# Substitutions in a minibinder against glycine cleavage system H protein

The surface covered by this 70-residue minibinder consisted mainly of strands and their connecting loops, with helices at the edge, and mixed nonpolar side chains with charged ones. It belonged to the glycine cleavage system H protein from Clostridiales Family XVII. Incertae Sedis.

Target sequence: MATVSECNIPEDRYYWIDKHVWARRLAGDEIEVGITDPAQALAGKILVCRIKKVGRELKRGASAATLESGKWVGGVSTPVAGVISQINEAAENDPESLNRDPYGTWLFRLHASSPDEDLALLVTGADAVSLYQQKILQDGISCHHS

Starting binder: NQSPEDQRRYEELRREMYEVGRDFLRNGMFDDASEEEVKREQRRLYALMMAVASPEQRRELRREAEFMLS

Predicted starting complex, target first:
Amino acid sequence: MATVSECNIPEDRYYWIDKHVWARRLAGDEIEVGITDPAQALAGKILVCRIKKVGRELKRGASAATLESGKWVGGVSTPVAGVISQINEAAENDPESLNRDPYGTWLFRLHASSPDEDLALLVTGADAVSLYQQKILQDGISCHHS
Amino acid sequence: NQSPEDQRRYEELRREMYEVGRDFLRNGMFDDASEEEVKREQRRLYALMMAVASPEQRRELRREAEFMLS
Repeated sequence: MATVSECNIPEDRYYWIDKHVWARRLAGDEIEVGITDPAQALAGKILVCRIKKVGRELKRGASAATLESGKWVGGVSTPVAGVISQINEAAENDPESLNRDPYGTWLFRLHASSPDEDLALLVTGADAVSLYQQKILQDGISCHHS
Repeated sequence: NQSPEDQRRYEELRREMYEVGRDFLRNGMFDDASEEEVKREQRRLYALMMAVASPEQRRELRREAEFMLS
């Protein structure tokens, strides 16, 4: 796990850096999605998390969830197109888990319609860490961990 | 560079942007049409905020908008 300004950027995820979301490929073309450590740092304490329902079909970039913090209310963009197959009710029931453990607190899973094509638009591995480092430093993002 | 009038307008617009999103999240129908309407309004408010923002406020808005606005 790589760390920049105390932000964790695991190399085993795909990232849409500008939207601050991660994706992880599971078996059977299923893709798991959550927010990154920089995202939770930018948002601050997350008060409400509402995820769209299982069965919703989403295009890449469509909002799959909405988060409220004390500063902002905003959407979580899906990095891949597909149909929501599972939602993480634990994240809705305890939204602060997104602040504590963003990479363990997935939001939703999709049956991806074109997983190879959509994942190719994302960055992963050492390249993702390098590009995210630039973004974190440029934007002055600091992840504080206890 | 920012006048007191512009600072007050910025704060009013920021509160309005937050309330629009919060109302959608807590009270909205959570369908595509309602969500697109809220996003359109938030983008409108963002543009108005940028027009009166100080340099510091612009930096803050840009950082937050990339995550919080689609």

The binder's first helix crossed target V48, R50, T66, E68 and V73. Its second helix approached target K52 and R56, and its third reached target H20, A39, W72 and D139.

All structures and binding effects here were computed, and however believable, they remain unmeasured predictions. Each design was made from and compared with the reference, the best design up to that point, initially the starting binder.

## L25M

L25M, in helix 1, left predicted binding about the same and was not kept. Like leucine, methionine lay against target V48, R50, T66 and E68, though it traded target V73 for L67. The site appeared to accept either nonpolar side chain.

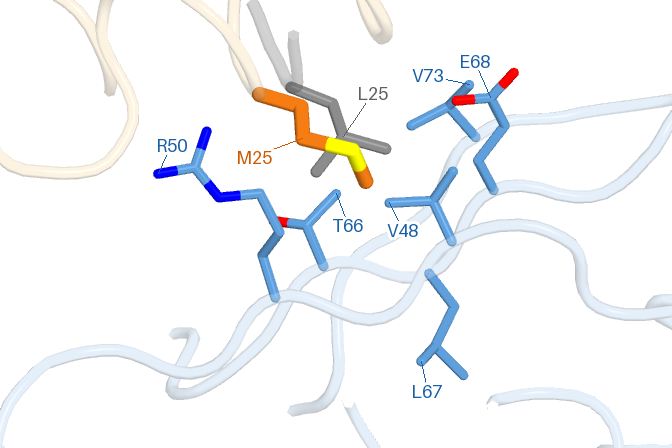
L25M near target V48, R50, T66, L67, E68 and V73, with the old side chain gray, the new one orange and target residues blue. Dashes in these pictures mark polar contacts in a single prediction; some don't hold up in repeat predictions, and the text doesn't count them.

## R26I, L61M and M68T

Combining R26I in helix 1 with L61M and M68T in helix 3 gave a poorer predicted binder. Isoleucine could not keep the salt bridge to target E68, and the short threonine only grazed target W72 and G74, where methionine had rested. Position 61 made no lasting contact in either form. Either loss may have mattered.

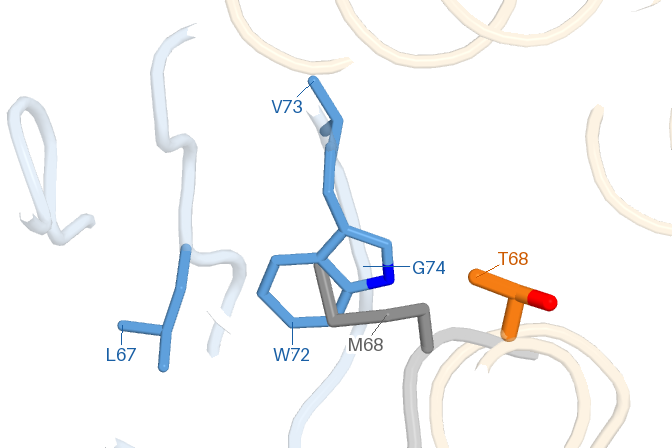
M68T beside target L67, W72, V73 and G74.

## G21W, R22Y and R26K

The helix 1 substitutions G21W, R22Y and R26K were together expected to hurt greatly. The design could not be placed reliably on the target, so its contacts were unknown. Both arginines had paired with target E68, and the glycine had sat near target V73. Lost charge pairing and crowding by tryptophan were both plausible causes.

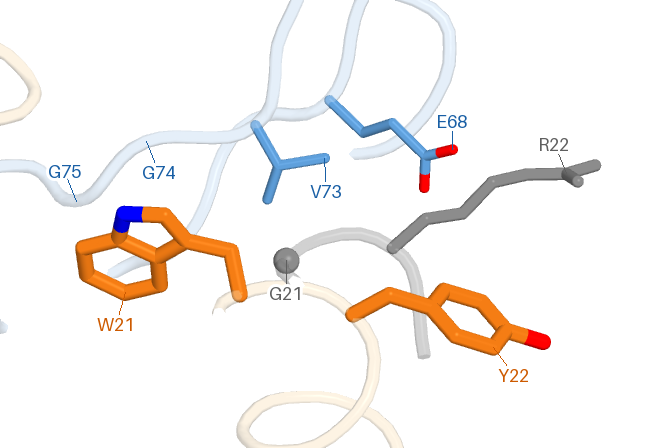
G21W and R22Y with target E68, V73, G74 and G75.

## R22N

R22N, in helix 1, made a poorer predicted binder. Arginine had lain against target E68 and formed a salt bridge with it, whereas the shorter, neutral asparagine scarcely reached it. Binder Y18 also lost contact with target S69, W72 and V73, suggesting that the arginine helped seat its neighbour.

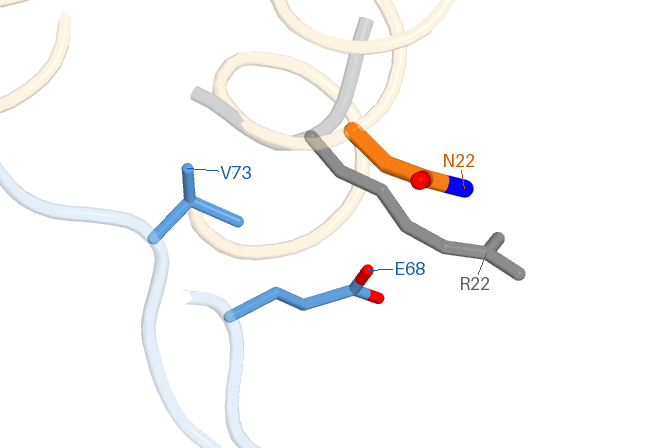
R22N next to target E68 and V73.

## S70N

At the binder's C terminus, S70N made no appreciable difference to predicted binding, and the reference stood. Serine and asparagine, both small and polar, each hydrogen-bonded to target S77.

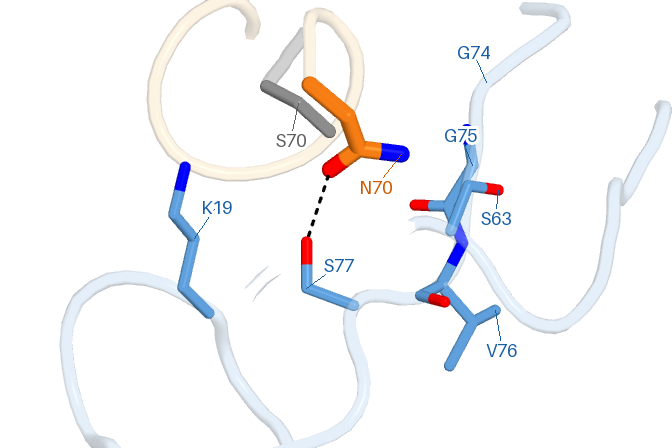
S70N among target K19, S63, G74, G75, V76 and S77.

## R22Y

On its own, R22Y was expected to hurt. Tyrosine gave up helix 1's arginine 22 salt bridge to target E68 and merely brushed target V73. The hydrogen bond from binder Y18 to the target S69 backbone went too, as did the pairing of binder D32 with target K52. Since neither a small nor a large neutral residue matched arginine, its charge and reach probably mattered.

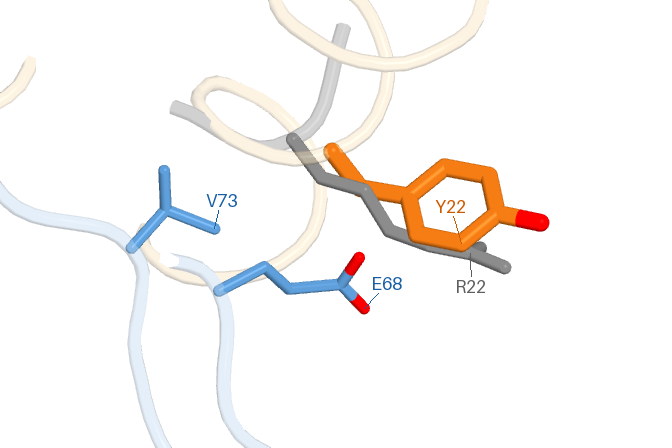
R22Y next to target E68 and V73.

## M68L

M68L, in helix 3, was predicted to be neutral and was not adopted. Leucine stayed against target W72 but no longer reached target G74, so that second contact seemed dispensable.

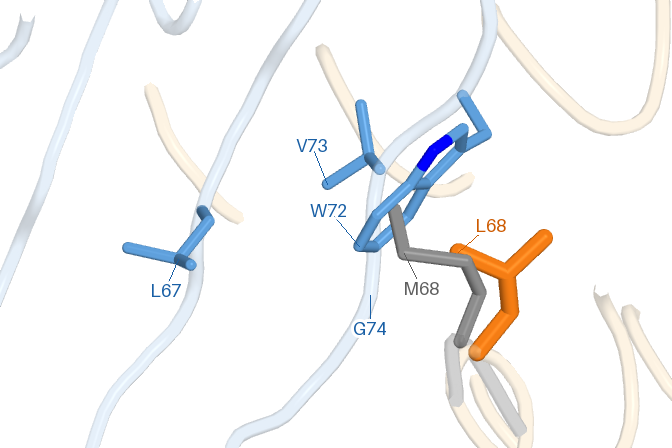
M68L beside target L67, W72, V73 and G74.

## F24K, R63Q and L69F

With F24K in helix 1 and R63Q and L69F in helix 3, the design was a poorer predicted binder. Positions 24 and 69 had little contact before or after, while the glutamine met target L42 and hydrogen-bonded to the target D139 backbone. The cost may have been indirect: helix 1 lost its hydrogen bonds to target S69 and R50, and binder R22 lost its salt bridge to target E68. No single substitution could be blamed.

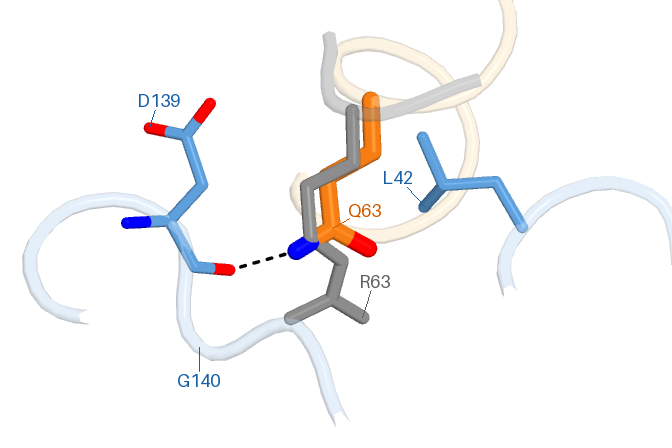
R63Q with target L42, D139 and G140.

## R14L, E35D and Q42I

R14L in helix 1, with E35D and Q42I in helix 2, produced a far poorer predicted binder. No trustworthy bound arrangement emerged. In the reference, binder E35 had paired with target K52 and hydrogen-bonded to target S63, while the other two residues touched the target only lightly. Aspartate may have been too short, but its effect was not isolated.

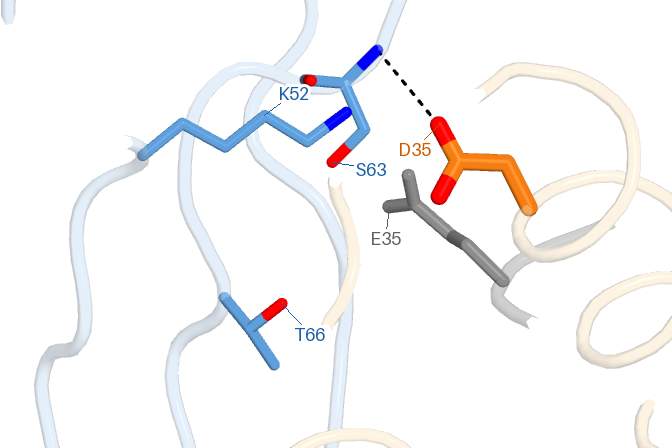
E35D near target K52, S63 and T66.

## Q42L

The helix 2 substitution Q42L was expected to hurt. Glutamine had skimmed target V73, and leucine made no persistent contact. Elsewhere, binder F30 left target T66 and binder D32 lost its salt bridge to target K52. The small local change did not readily explain the result.

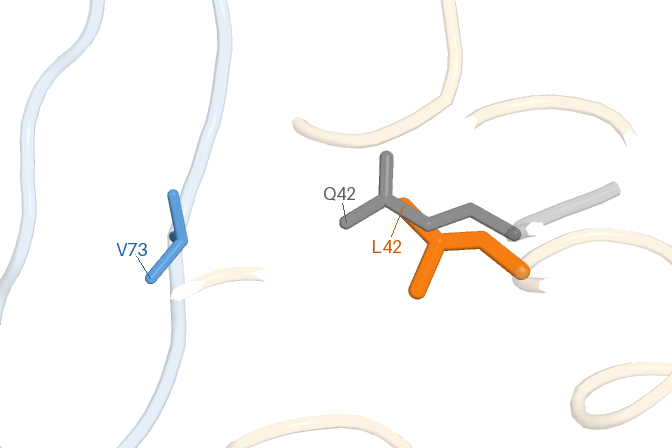
Q42L and target V73.

## L25M, Q42K and M68Q

L25M, Q42K and M68Q, one in each helix, gave a far better predicted binder, which became the reference. The lysine hydrogen-bonded to the backbone of target V73, the methionine again reached target L67, and the glutamine stayed against target W72. Binder M29 also settled onto target R50 and I51, although the salt bridges from binder R26 to target E68 and from binder D32 to target K52 disappeared.

L25M alone had been neutral, so the lysine, whose long side chain can donate a hydrogen bond to a backbone carbonyl, was a plausible contributor. The gain could still be assigned only to the combination.

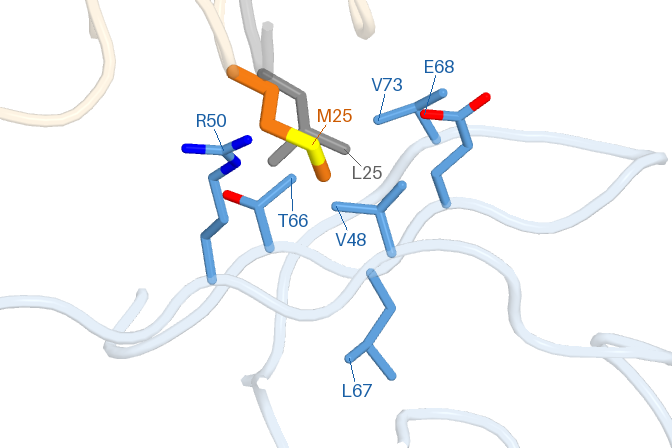
L25M among target V48, R50, T66, L67, E68 and V73.

## R14L, E35L and K42H

R14L in helix 1, together with E35L and K42H in helix 2, was expected to hurt severely. The modelled complex was too uncertain to read contacts from. Leucine at 35 removed the charge that had paired with target K52, and histidine may not have reached the target V73 backbone. Binder R14 had only brushed target K71 and W72, but its replacement could also have contributed.

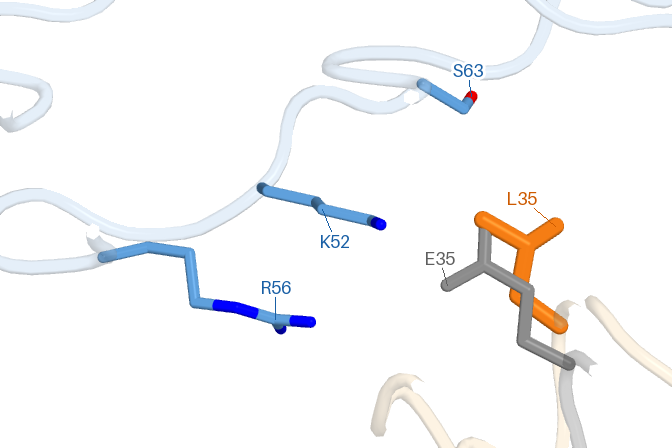
E35L, laid onto the reference's pose, with target K52, R56 and S63.

## E36R

Reversing a helix 2 charge with E36R yielded a poorer predicted binder. Neither side chain engaged the target steadily. Binder R26 regained its salt bridge to target E68, but binder M29 came away from target R50, I51 and A65, hinting at an indirect effect on the binder's nearby loop.

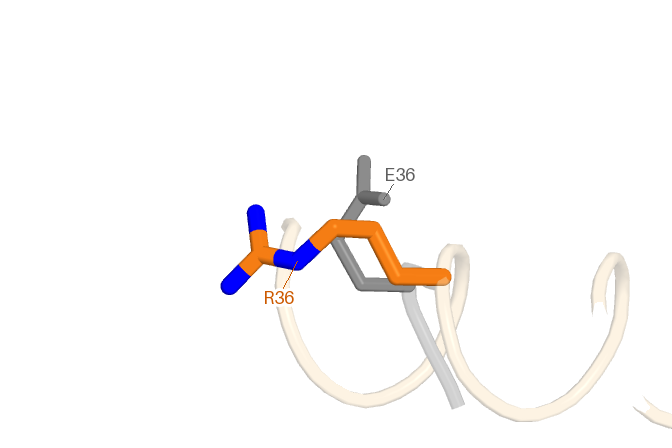
E36R, with no target residue close enough to be drawn.

## Y18K

Y18K, in helix 1, made a much poorer predicted binder. Tyrosine had hydrogen-bonded to target E68 and the target S69 backbone while lying along target G70 to V73. Lysine managed only contact with target W72 and a hydrogen bond to the target G70 backbone, and binder M25 lost touch with target E68. A flexible chain apparently could not replace a broad ring tipped with a hydroxyl.

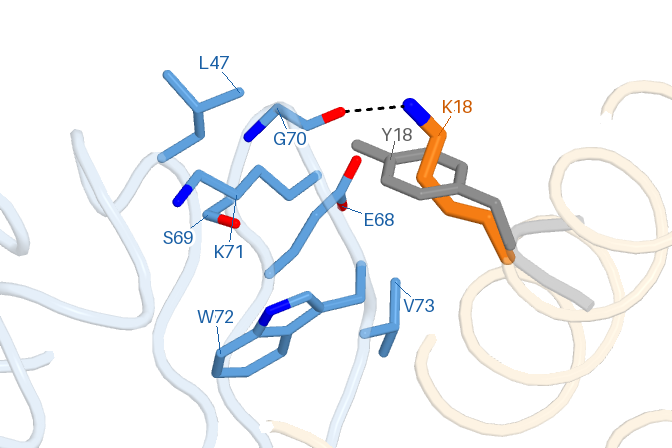
Y18K with target L47, E68, S69, G70, K71, W72 and V73.

## R14K

R14K, also in helix 1, was expected to hurt despite preserving the charge. Arginine's faint contact with target K71 and W72 vanished, as did a distant hydrogen bond from binder R63 to the target G140 backbone. Arginine's longer reach may have been useful, though such light contacts were thin evidence.

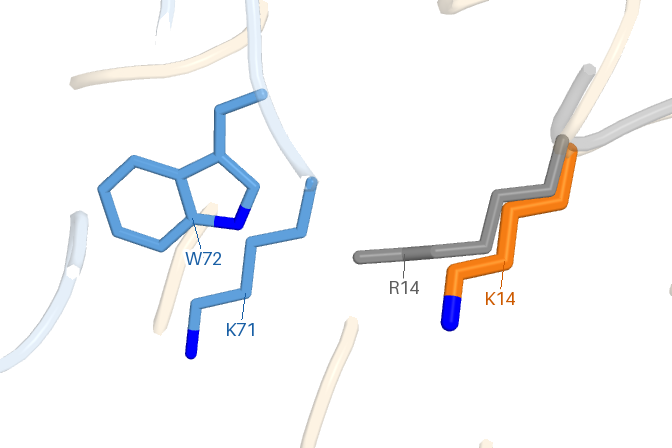
R14K near target K71 and W72.

## M25I, F30D and S70N

M25I in helix 1, F30D in the following loop and S70N at the terminus gave a comparable predicted binder, leaving the reference unchanged. Isoleucine kept target V48, R50 and T66, exchanging target L67 and E68 for V73. Aspartate replaced phenylalanine's packing against target K52 and K53 with a salt bridge to the latter, and asparagine kept the hydrogen bond to target S77. Each may have been tolerated, or their effects may have cancelled.

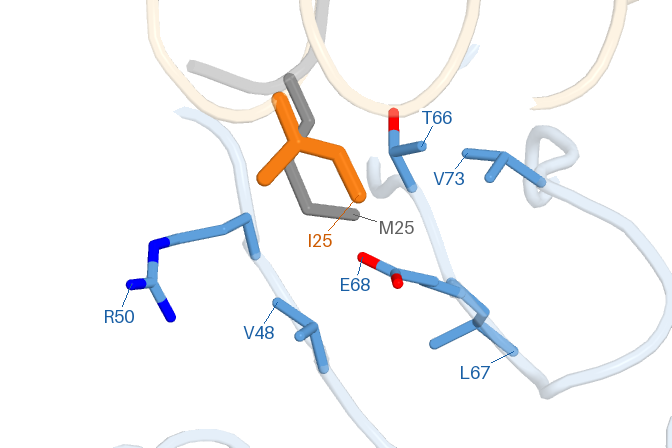
M25I among target V48, R50, T66, L67, E68 and V73.

## M25R

The design carrying M25R in helix 1 was a poorer predicted binder. Arginine still lay against target V48, R50 and T66 and gained a salt bridge to target E68. However, it lost target L67 and brought a positive charge close to target R50. Repulsion at a site that had accepted nonpolar residues probably outweighed the new pairing.

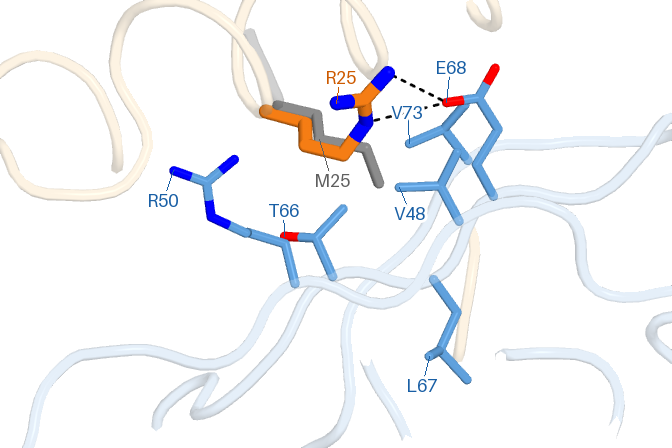
M25R among target V48, R50, T66, L67, E68 and V73.

## E66A

E66A, in helix 3, was expected to help and was carried forward. Glutamate had touched target D18 and K19, forming a salt bridge with the lysine, whereas alanine simply rested against target K19. Removing an acid beside target D18 may have been worth more than that bridge. Elsewhere, binder R14 gained a hydrogen bond to the target K71 backbone, binder E35 paired with target R56, and binder F67 reached target G74.

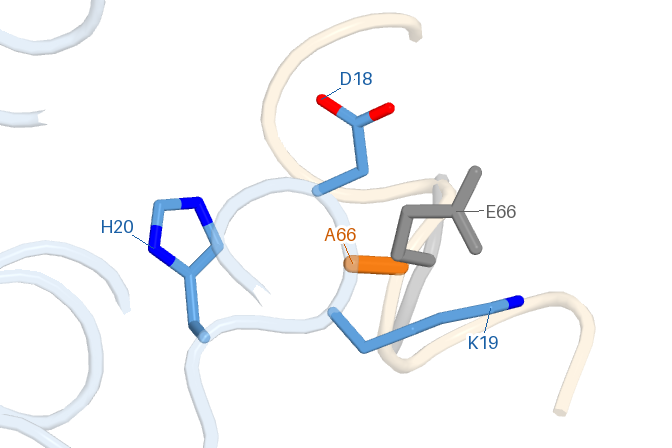
E66A beside target D18, K19 and H20.

## The resulting design and what the target favors

The best design carried L25M, Q42K, E66A and M68Q. It was a far better predicted binder than the start, and its interface was modelled with confidence.

Final binder: NQSPEDQRRYEELRREMYEVGRDFMRNGMFDDASEEEVKREKRRLYALMMAVASPEQRRELRREAAFQLS

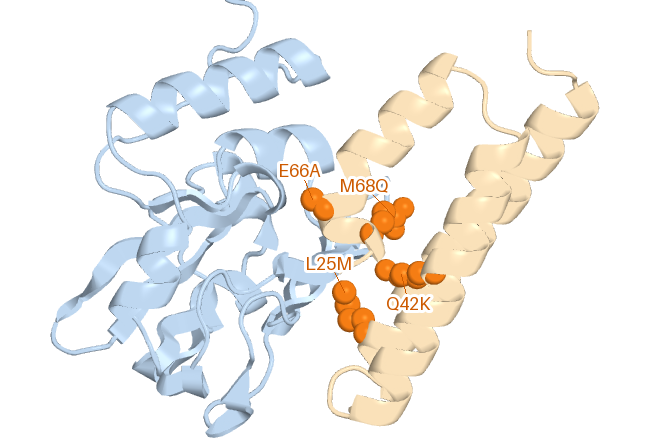
The whole final complex, with the target pale blue, the binder pale orange and side chains that differ from the start as orange spheres.

In helix 1, the predictions favored tyrosine at 18 along target E68 to V73, arginine at 22 paired with target E68, and arginine over lysine at 14. Binder position 25 suited a nonpolar residue such as methionine or leucine against target V48, R50 and T66.

Further along, the favored design laid its loop residues M29 and F30 over target R50 to K53 and presented its acidic D32 and E35 to the basic patch of target K52 and R56. It also had lysine at 42 reaching the target V73 backbone, although support for that came only from a combination.

In helix 3, the predictions preferred alanine to glutamate at 66. Binder F67 covered target H20, A39, W72 and G74 but was never varied. Position 68 kept contact with target W72 as methionine, leucine or glutamine, and position 70 accepted serine or asparagine facing target S77.

The predictions argued against lysine at binder position 18, neutral replacements at 22, arginine at 25 or 36, and leucine at 42. Even positions with little direct contact could not be assumed free to change.